User: The target is a bacterial DUF1214 domain-containing protein, possibly just one domain of it.

Its sequence is: MGFYGADYRRRAIIAMTGTGANLPKDSIYAPAFVDSGERLLTGAHDYLLHFNKGELPPVDAFWSITVYNERGYLAENPAHRYAISPHLDELNYNSDGSLDILIGTSVPSKIAASNWLPAPEGPFNLILRMYWPKDQVLNGAWLPPAILRI

The starting design, a 68-residue minibinder, is: RVRLNYFRLGLNLYVVVVDLEDETVKRYEYPRSERKKAIAKFRELAKEYGADLDLSDEEFTNLQVVIN

Backbone model:
Amino acid sequence: MGFYGADYRRRAIIAMTGTGANLPKDSIYAPAFVDSGERLLTGAHDYLLHFNKGELPPVDAFWSITVYNERGYLAENPAHRYAISPHLDELNYNSDGSLDILIGTSVPSKIAASNWLPAPEGPFNLILRMYWPKDQVLNGAWLPPAILRI
Amino acid sequence: RVRLNYFRLGLNLYVVVVDLEDETVKRYEYPRSERKKAIAKFRELAKEYGADLDLSDEEFTNLQVVIN
């Protein structure tokens, strides 16, 4: 029997408890499994997550993006960085007000390291967490941008 | 080698199967009014892959089940 025991279900339950503590207006989690070409996210490639000016996740509290490896765990990396968020990181915005987040296994040479979210070597998924999301998130007028393979 | 996901985004509920061996993603989409159907689909898939969920319907808000 190759099934995961209670520990893995408890990890999933922990995630639900974090989201299920309140109504959807308190928090929304949006996972990402594929790039814009419907290919699985994998550390064999680098990815760009781009937010146009004024199209950041519309929240009253904060948002974050976390990387999970193929086993569903936070991915260990040399930077000990598991998430990226504007409330904990000094993100560099482009001159036009847009934001670029690079997702990949290696520290970038052309974008500030503060905008880099380390990814594991193999398959991974992302979770965008939005706390106190505004109505546009709740009614679907705003959706997360596609993740571009670069 | 399978990841099952249940989540809400916008006006819909999603049940997503990520098969890492086949490199495929299968999506089932439900209006929020059909929450019971979305949960039933997730439980069906979980059972099919041999995962035993000890969760009430009320506890379904955002869930990933990892099956290796």

What is the site like?

Model: It spans strands, loops and helices of the target. The strand residues Y29 and P31 and the nearby F33 offer nonpolar surface, as do P24, P123, L143 and P144. Charged side chains include E38, E70 and R71. The binder meets this surface with its strands and adjoining loops. All structures and outcomes here are model predictions, and none comes from an experiment.

User: Take the starting design as the template, the best so far, on which each step builds. What does the mutation R27L do?

Model: Predicted binding is greatly reduced. R27, on the binder's third strand, forms a salt bridge with target E38. Leucine is shorter and uncharged, keeps no steady contact, and the binder shifts position. The charge pair probably helps to anchor it.

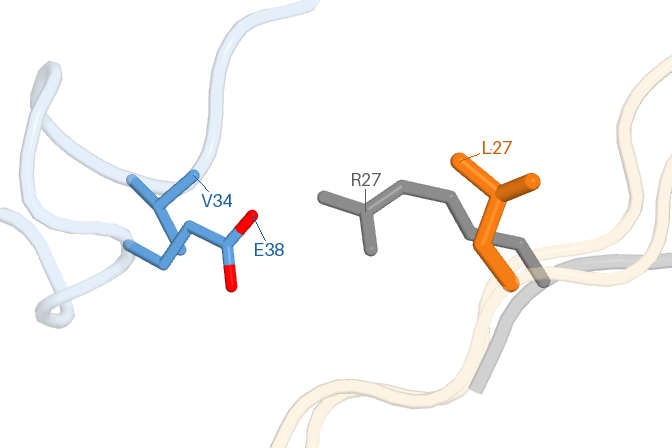
R27L near target V34 and E38, with the old side chain gray, the new one orange and target residues blue. Each close-up shows one of several predicted models, with close polar atoms joined by dashes; the text counts only contacts that most of the models share.

User: And E23F, on the same strand?

Model: It scores far below the template. Binder E23 rests against target L40, but with phenylalanine the model cannot place the binder reliably. An aromatic ring beside a leucine sounds reasonable, yet without a dependable structure the cause of the loss stays unclear.

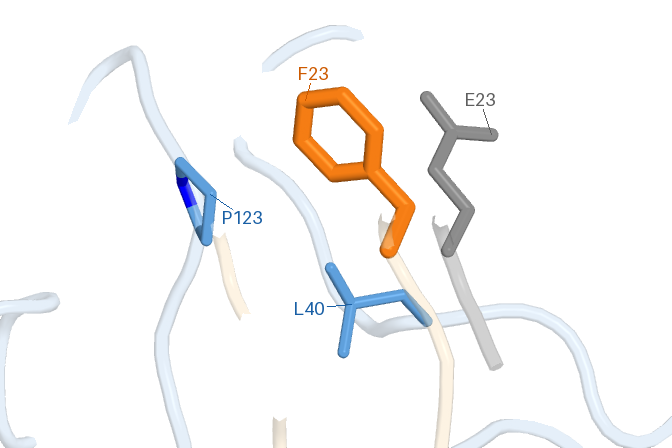
E23F with target L40 and P123.

User: What happens with R3Y?

Model: This mutation is predicted to be harmful. R3, on the binder's first strand, hydrogen-bonds to the backbone of target E70 and lies against E70 and R71. Tyrosine bonds to the backbones of N69 and E70 and still touches E70, but gives up R71. The binder moves, and its V66 also leaves R71. The added hydrogen bonding apparently does not repay the lost packing.

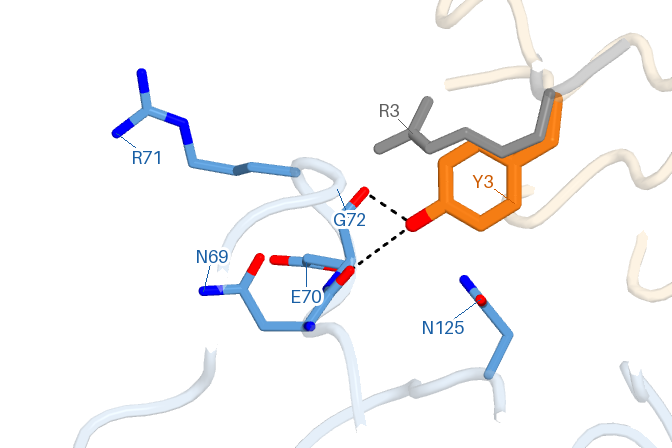
R3Y with target N69, E70, R71, G72 and N125.

User: How does R1K fare?

Model: The variant is predicted to bind more weakly. At the binder's N-terminus, R1 only grazes target E70, whereas lysine forms a salt bridge with it. Meanwhile, binder R3 loses its packing on target R71. An exposed charge pair competes with water and may be worth less than the neighbouring contact that disappears.

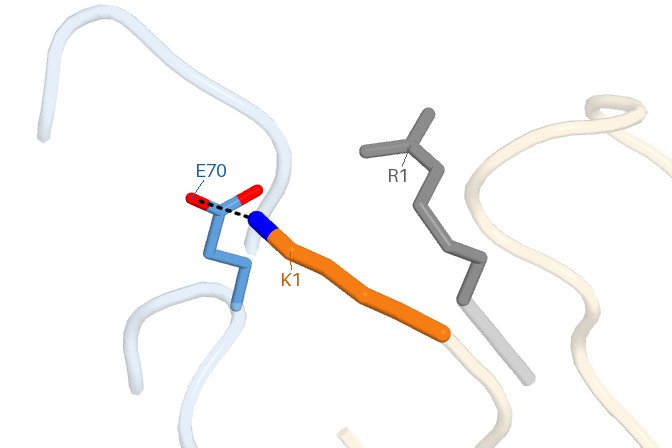
R1K with target E70.

User: What about F7L?

Model: The result is a large predicted loss. F7, on the binder's first strand, sits against target P31, and with leucine no trustworthy binding arrangement emerges. Aromatic faces stack well on proline rings, so a smaller, branched side chain may be a poor substitute despite being hydrophobic.

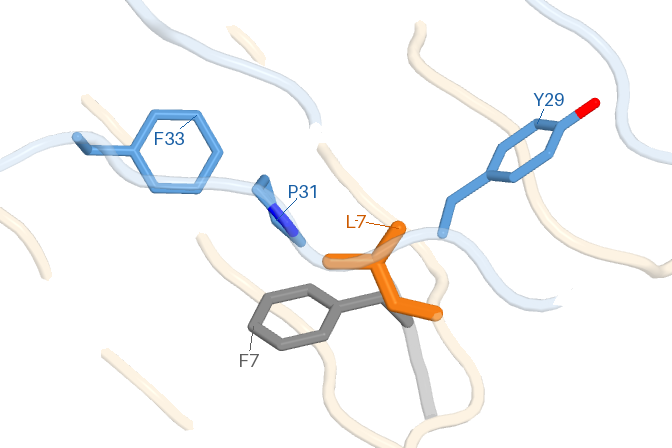
F7L with target Y29, P31 and F33.

User: What does L55R change?

Model: Predicted binding is reduced. L55 lies in a binder loop and has no lasting contact with the target, while arginine just brushes target I14. That hardly explains the result. The leucine may support the binder's own fold, or a charge may be unwelcome beside a nonpolar residue.

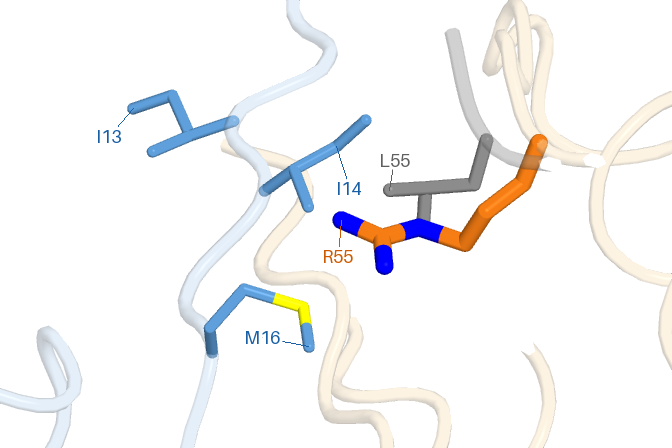
L55R with target I13, I14 and M16.

User: And E29P?

Model: Predicted binding is improved, and this variant becomes the template. Binder position 29, on the third strand, makes no steady contact with the target as either glutamate or proline, so direct contacts do not account for the gain. Proline restricts the backbone and might steady the binder's shape.

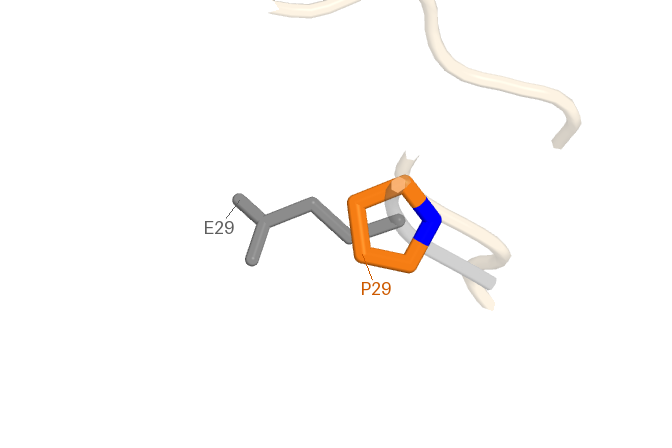
E29P, with no target residue close enough to be drawn.

User: With P29 in place, what does L11R do?

Model: It scores about level with the template and is not kept. L11, in a binder loop, leans on target N139. Arginine preserves that packing with its long stem and adds a hydrogen bond to the N139 backbone, while binder L20 picks up contact with target P123. The new bond may merely replace one that water would supply.

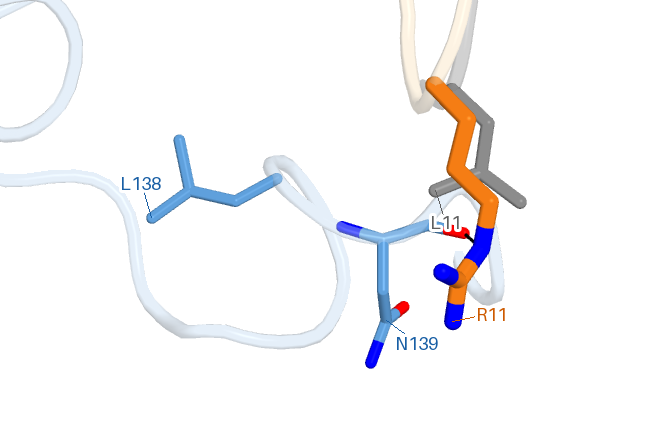
L11R with target L138 and N139.

User: How about D57E?

Model: The mutation is predicted to be harmless, with no benefit either, so the template stays. Neither acidic residue in this binder loop engages the target steadily, and the charge is conserved. Elsewhere, binder F7 gains contact with target F33, to no evident effect.

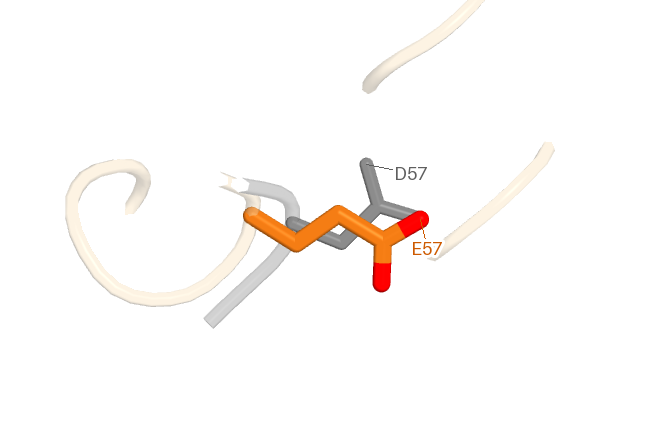
D57E, with no target residue near enough to show.

User: What comes of D19G?

Model: This variant is predicted to bind much more weakly. D19, on the binder's second strand, scarcely reaches target L40, yet with glycine the binder's placement becomes uncertain. So faint a contact is unlikely to explain this. Glycine's flexibility may instead loosen the strand that presents binder V16 and V18 to target F33.

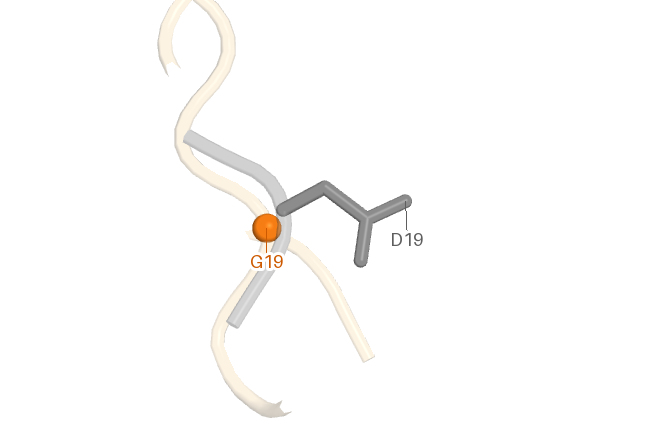
D19G, with the variant laid onto the earlier design's pose and no target residue close enough to be drawn.

User: And L63D?

Model: It falls far below the template in the predictions. L63, on the binder's fourth strand, lightly touches target M16 and T17 in this template. Aspartate keeps only a faint contact with M16, the binder shifts, and binder V66 comes off target R71. A negative charge probably suits this methionine neighbourhood badly, and aspartate is also a poor strand former.

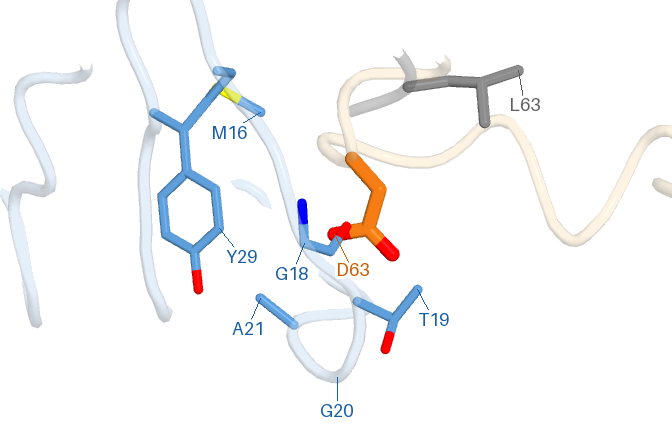
L63D, with the old binder laid onto the new pose, near target M16, G18, T19, G20, A21 and Y29.

User: What does R3W do?

Model: It brings a predicted gain and joins P29 in the template. By this step, binder R3 hydrogen-bonds to the backbone of target N69 and packs against E70. Tryptophan bonds to the E70 backbone and spreads across F33, E70, P123, F124 and N125. The binder resettles, bringing its R1 against target E70 and its L20 against P123.

The broad indole ring seems to fill a largely nonpolar patch while its NH can donate a hydrogen bond. Tyrosine, tried on the earlier template, does not pack on that patch, so being aromatic is apparently not enough.

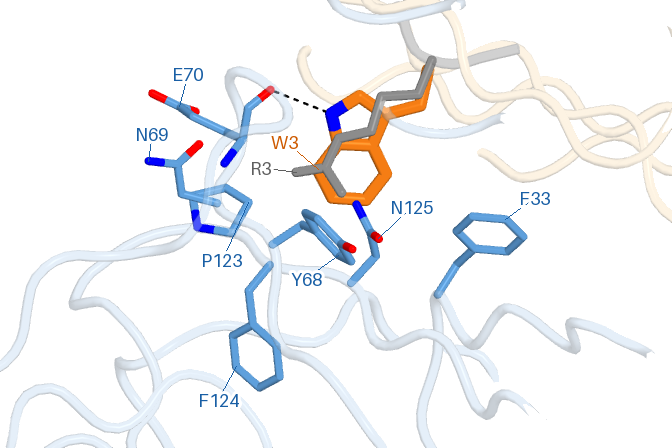
R3W with target F33, Y68, N69, E70, P123, F124 and N125.

User: On that template, how does L20F fare?

Model: Predicted binding is reduced, so leucine stays. L20, in the loop after the binder's second strand, touches target P123. Phenylalanine keeps that contact and adds target L40, and binder F7 reaches target F33. However, binder W3 loses both F33 and P123. The larger ring probably crowds the tryptophan out of its best position.

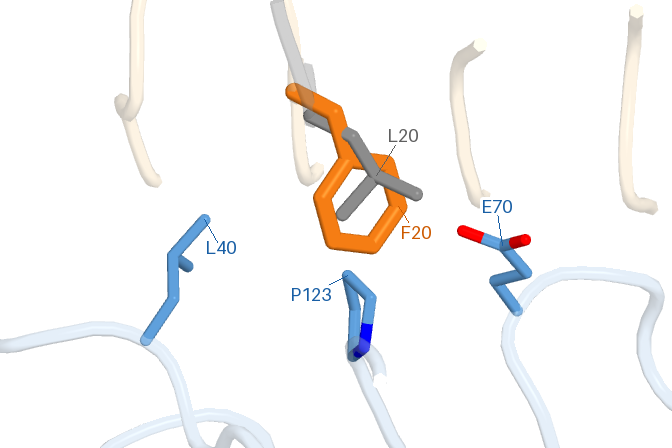
L20F with target L40, E70 and P123.

User: What about D54E?

Model: Predicted binding is unchanged, and the mutation is not carried forward. D54, in a binder loop, makes only glancing contact with target R9, and glutamate makes no consistent contact at all. Despite the opposite charges, this pairing seems to contribute little.

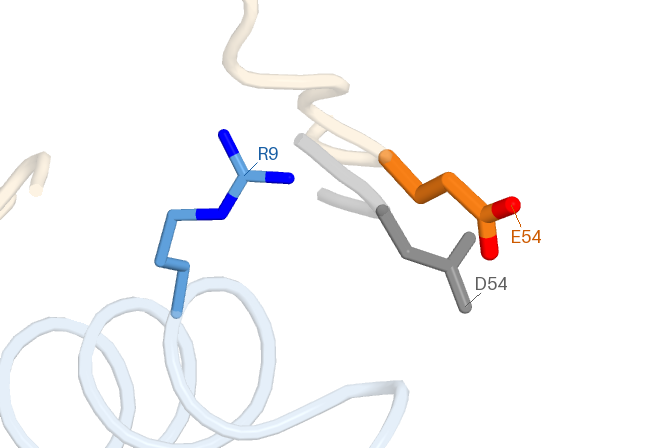
D54E with target R9.

User: And L20N?

Model: It scores about the same as the template, which keeps L20. Asparagine trades the contact with target P123 for one with E70, and binder V18 gains target L40. Unlike phenylalanine, it costs W3 none of its packing. Modest size may therefore matter more than hydrophobicity at binder position 20.

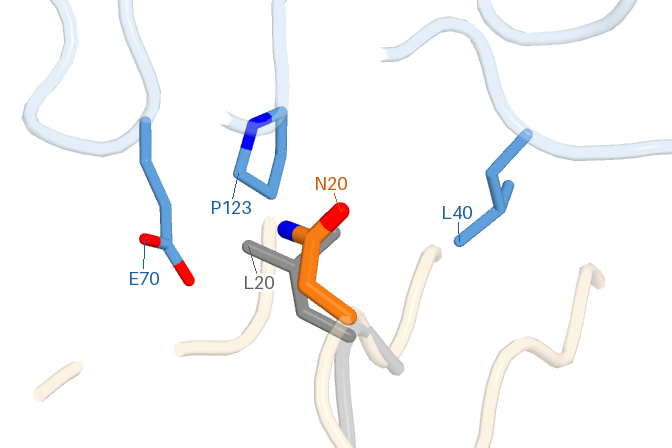
L20N with target L40, E70 and P123.

User: What does F7Y do?

Model: The change is predicted to be neutral, so F7 remains. Tyrosine lies against target P31 just as phenylalanine does, and a backbone hydrogen bond appears between binder Q64 and target A15 without any clear advantage. Taken with the loss from leucine, this suggests that the aromatic ring is what matters and that a hydroxyl is tolerated.

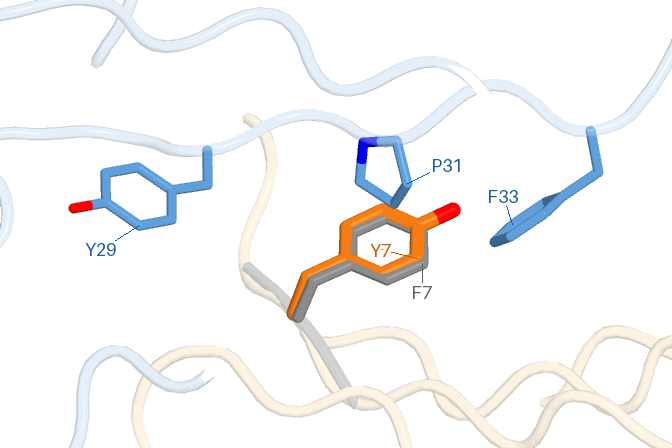
F7Y with target Y29, P31 and F33.

User: Which design is best overall?

Model: The one carrying E29P and R3W. It is predicted to bind far more tightly than the starting design, and its interface is modelled with confidence.

Its sequence is: RVWLNYFRLGLNLYVVVVDLEDETVKRYPYPRSERKKAIAKFRELAKEYGADLDLSDEEFTNLQVVIN

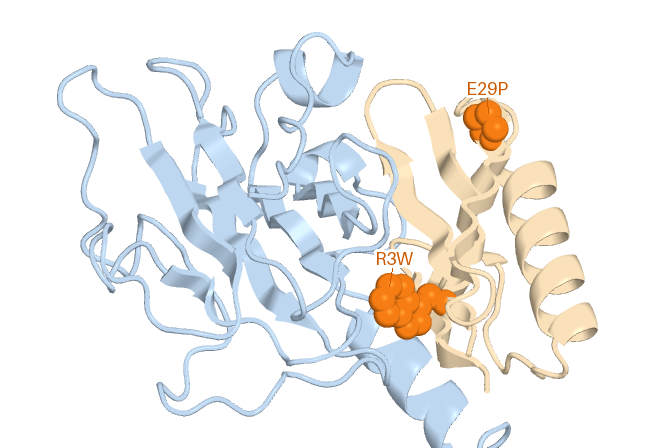
The whole final complex, with the target pale blue, the binder pale orange and the side chains that differ from the start as orange spheres.

User: So what does this target want from a binder?

Model: The predictions favor tryptophan at binder position 3, covering target F33, P123, F124 and N125 and bonding to the E70 backbone. They also favor an aromatic ring at position 7 against target P31, and arginine at 27 paired with target E38. Arginine at 1 and glutamate at 23 are worth retaining, as are leucines at 55 and 63. Proline at 29 helps, probably indirectly.

Binder N5, V16 and V18 also gather around target F33, R8 meets target P24, I28 and L138, and L9 covers target L143 and P144. Binder N62 and V66 rest on target Y29 and R71, respectively. None of these binder positions is varied, so their preferences are untested.

The changes to avoid, by these predictions, are phenylalanine at binder positions 20 and 23, leucine at 7 and 27, tyrosine at 3, lysine at 1, glycine at 19, and the charges tried at 55 and 63. Positions 11, 54 and 57 accept the substitutions tried, as 20 accepts asparagine. An extra hydrogen bond or salt bridge does not by itself improve predicted binding here, particularly when existing packing is lost along the way.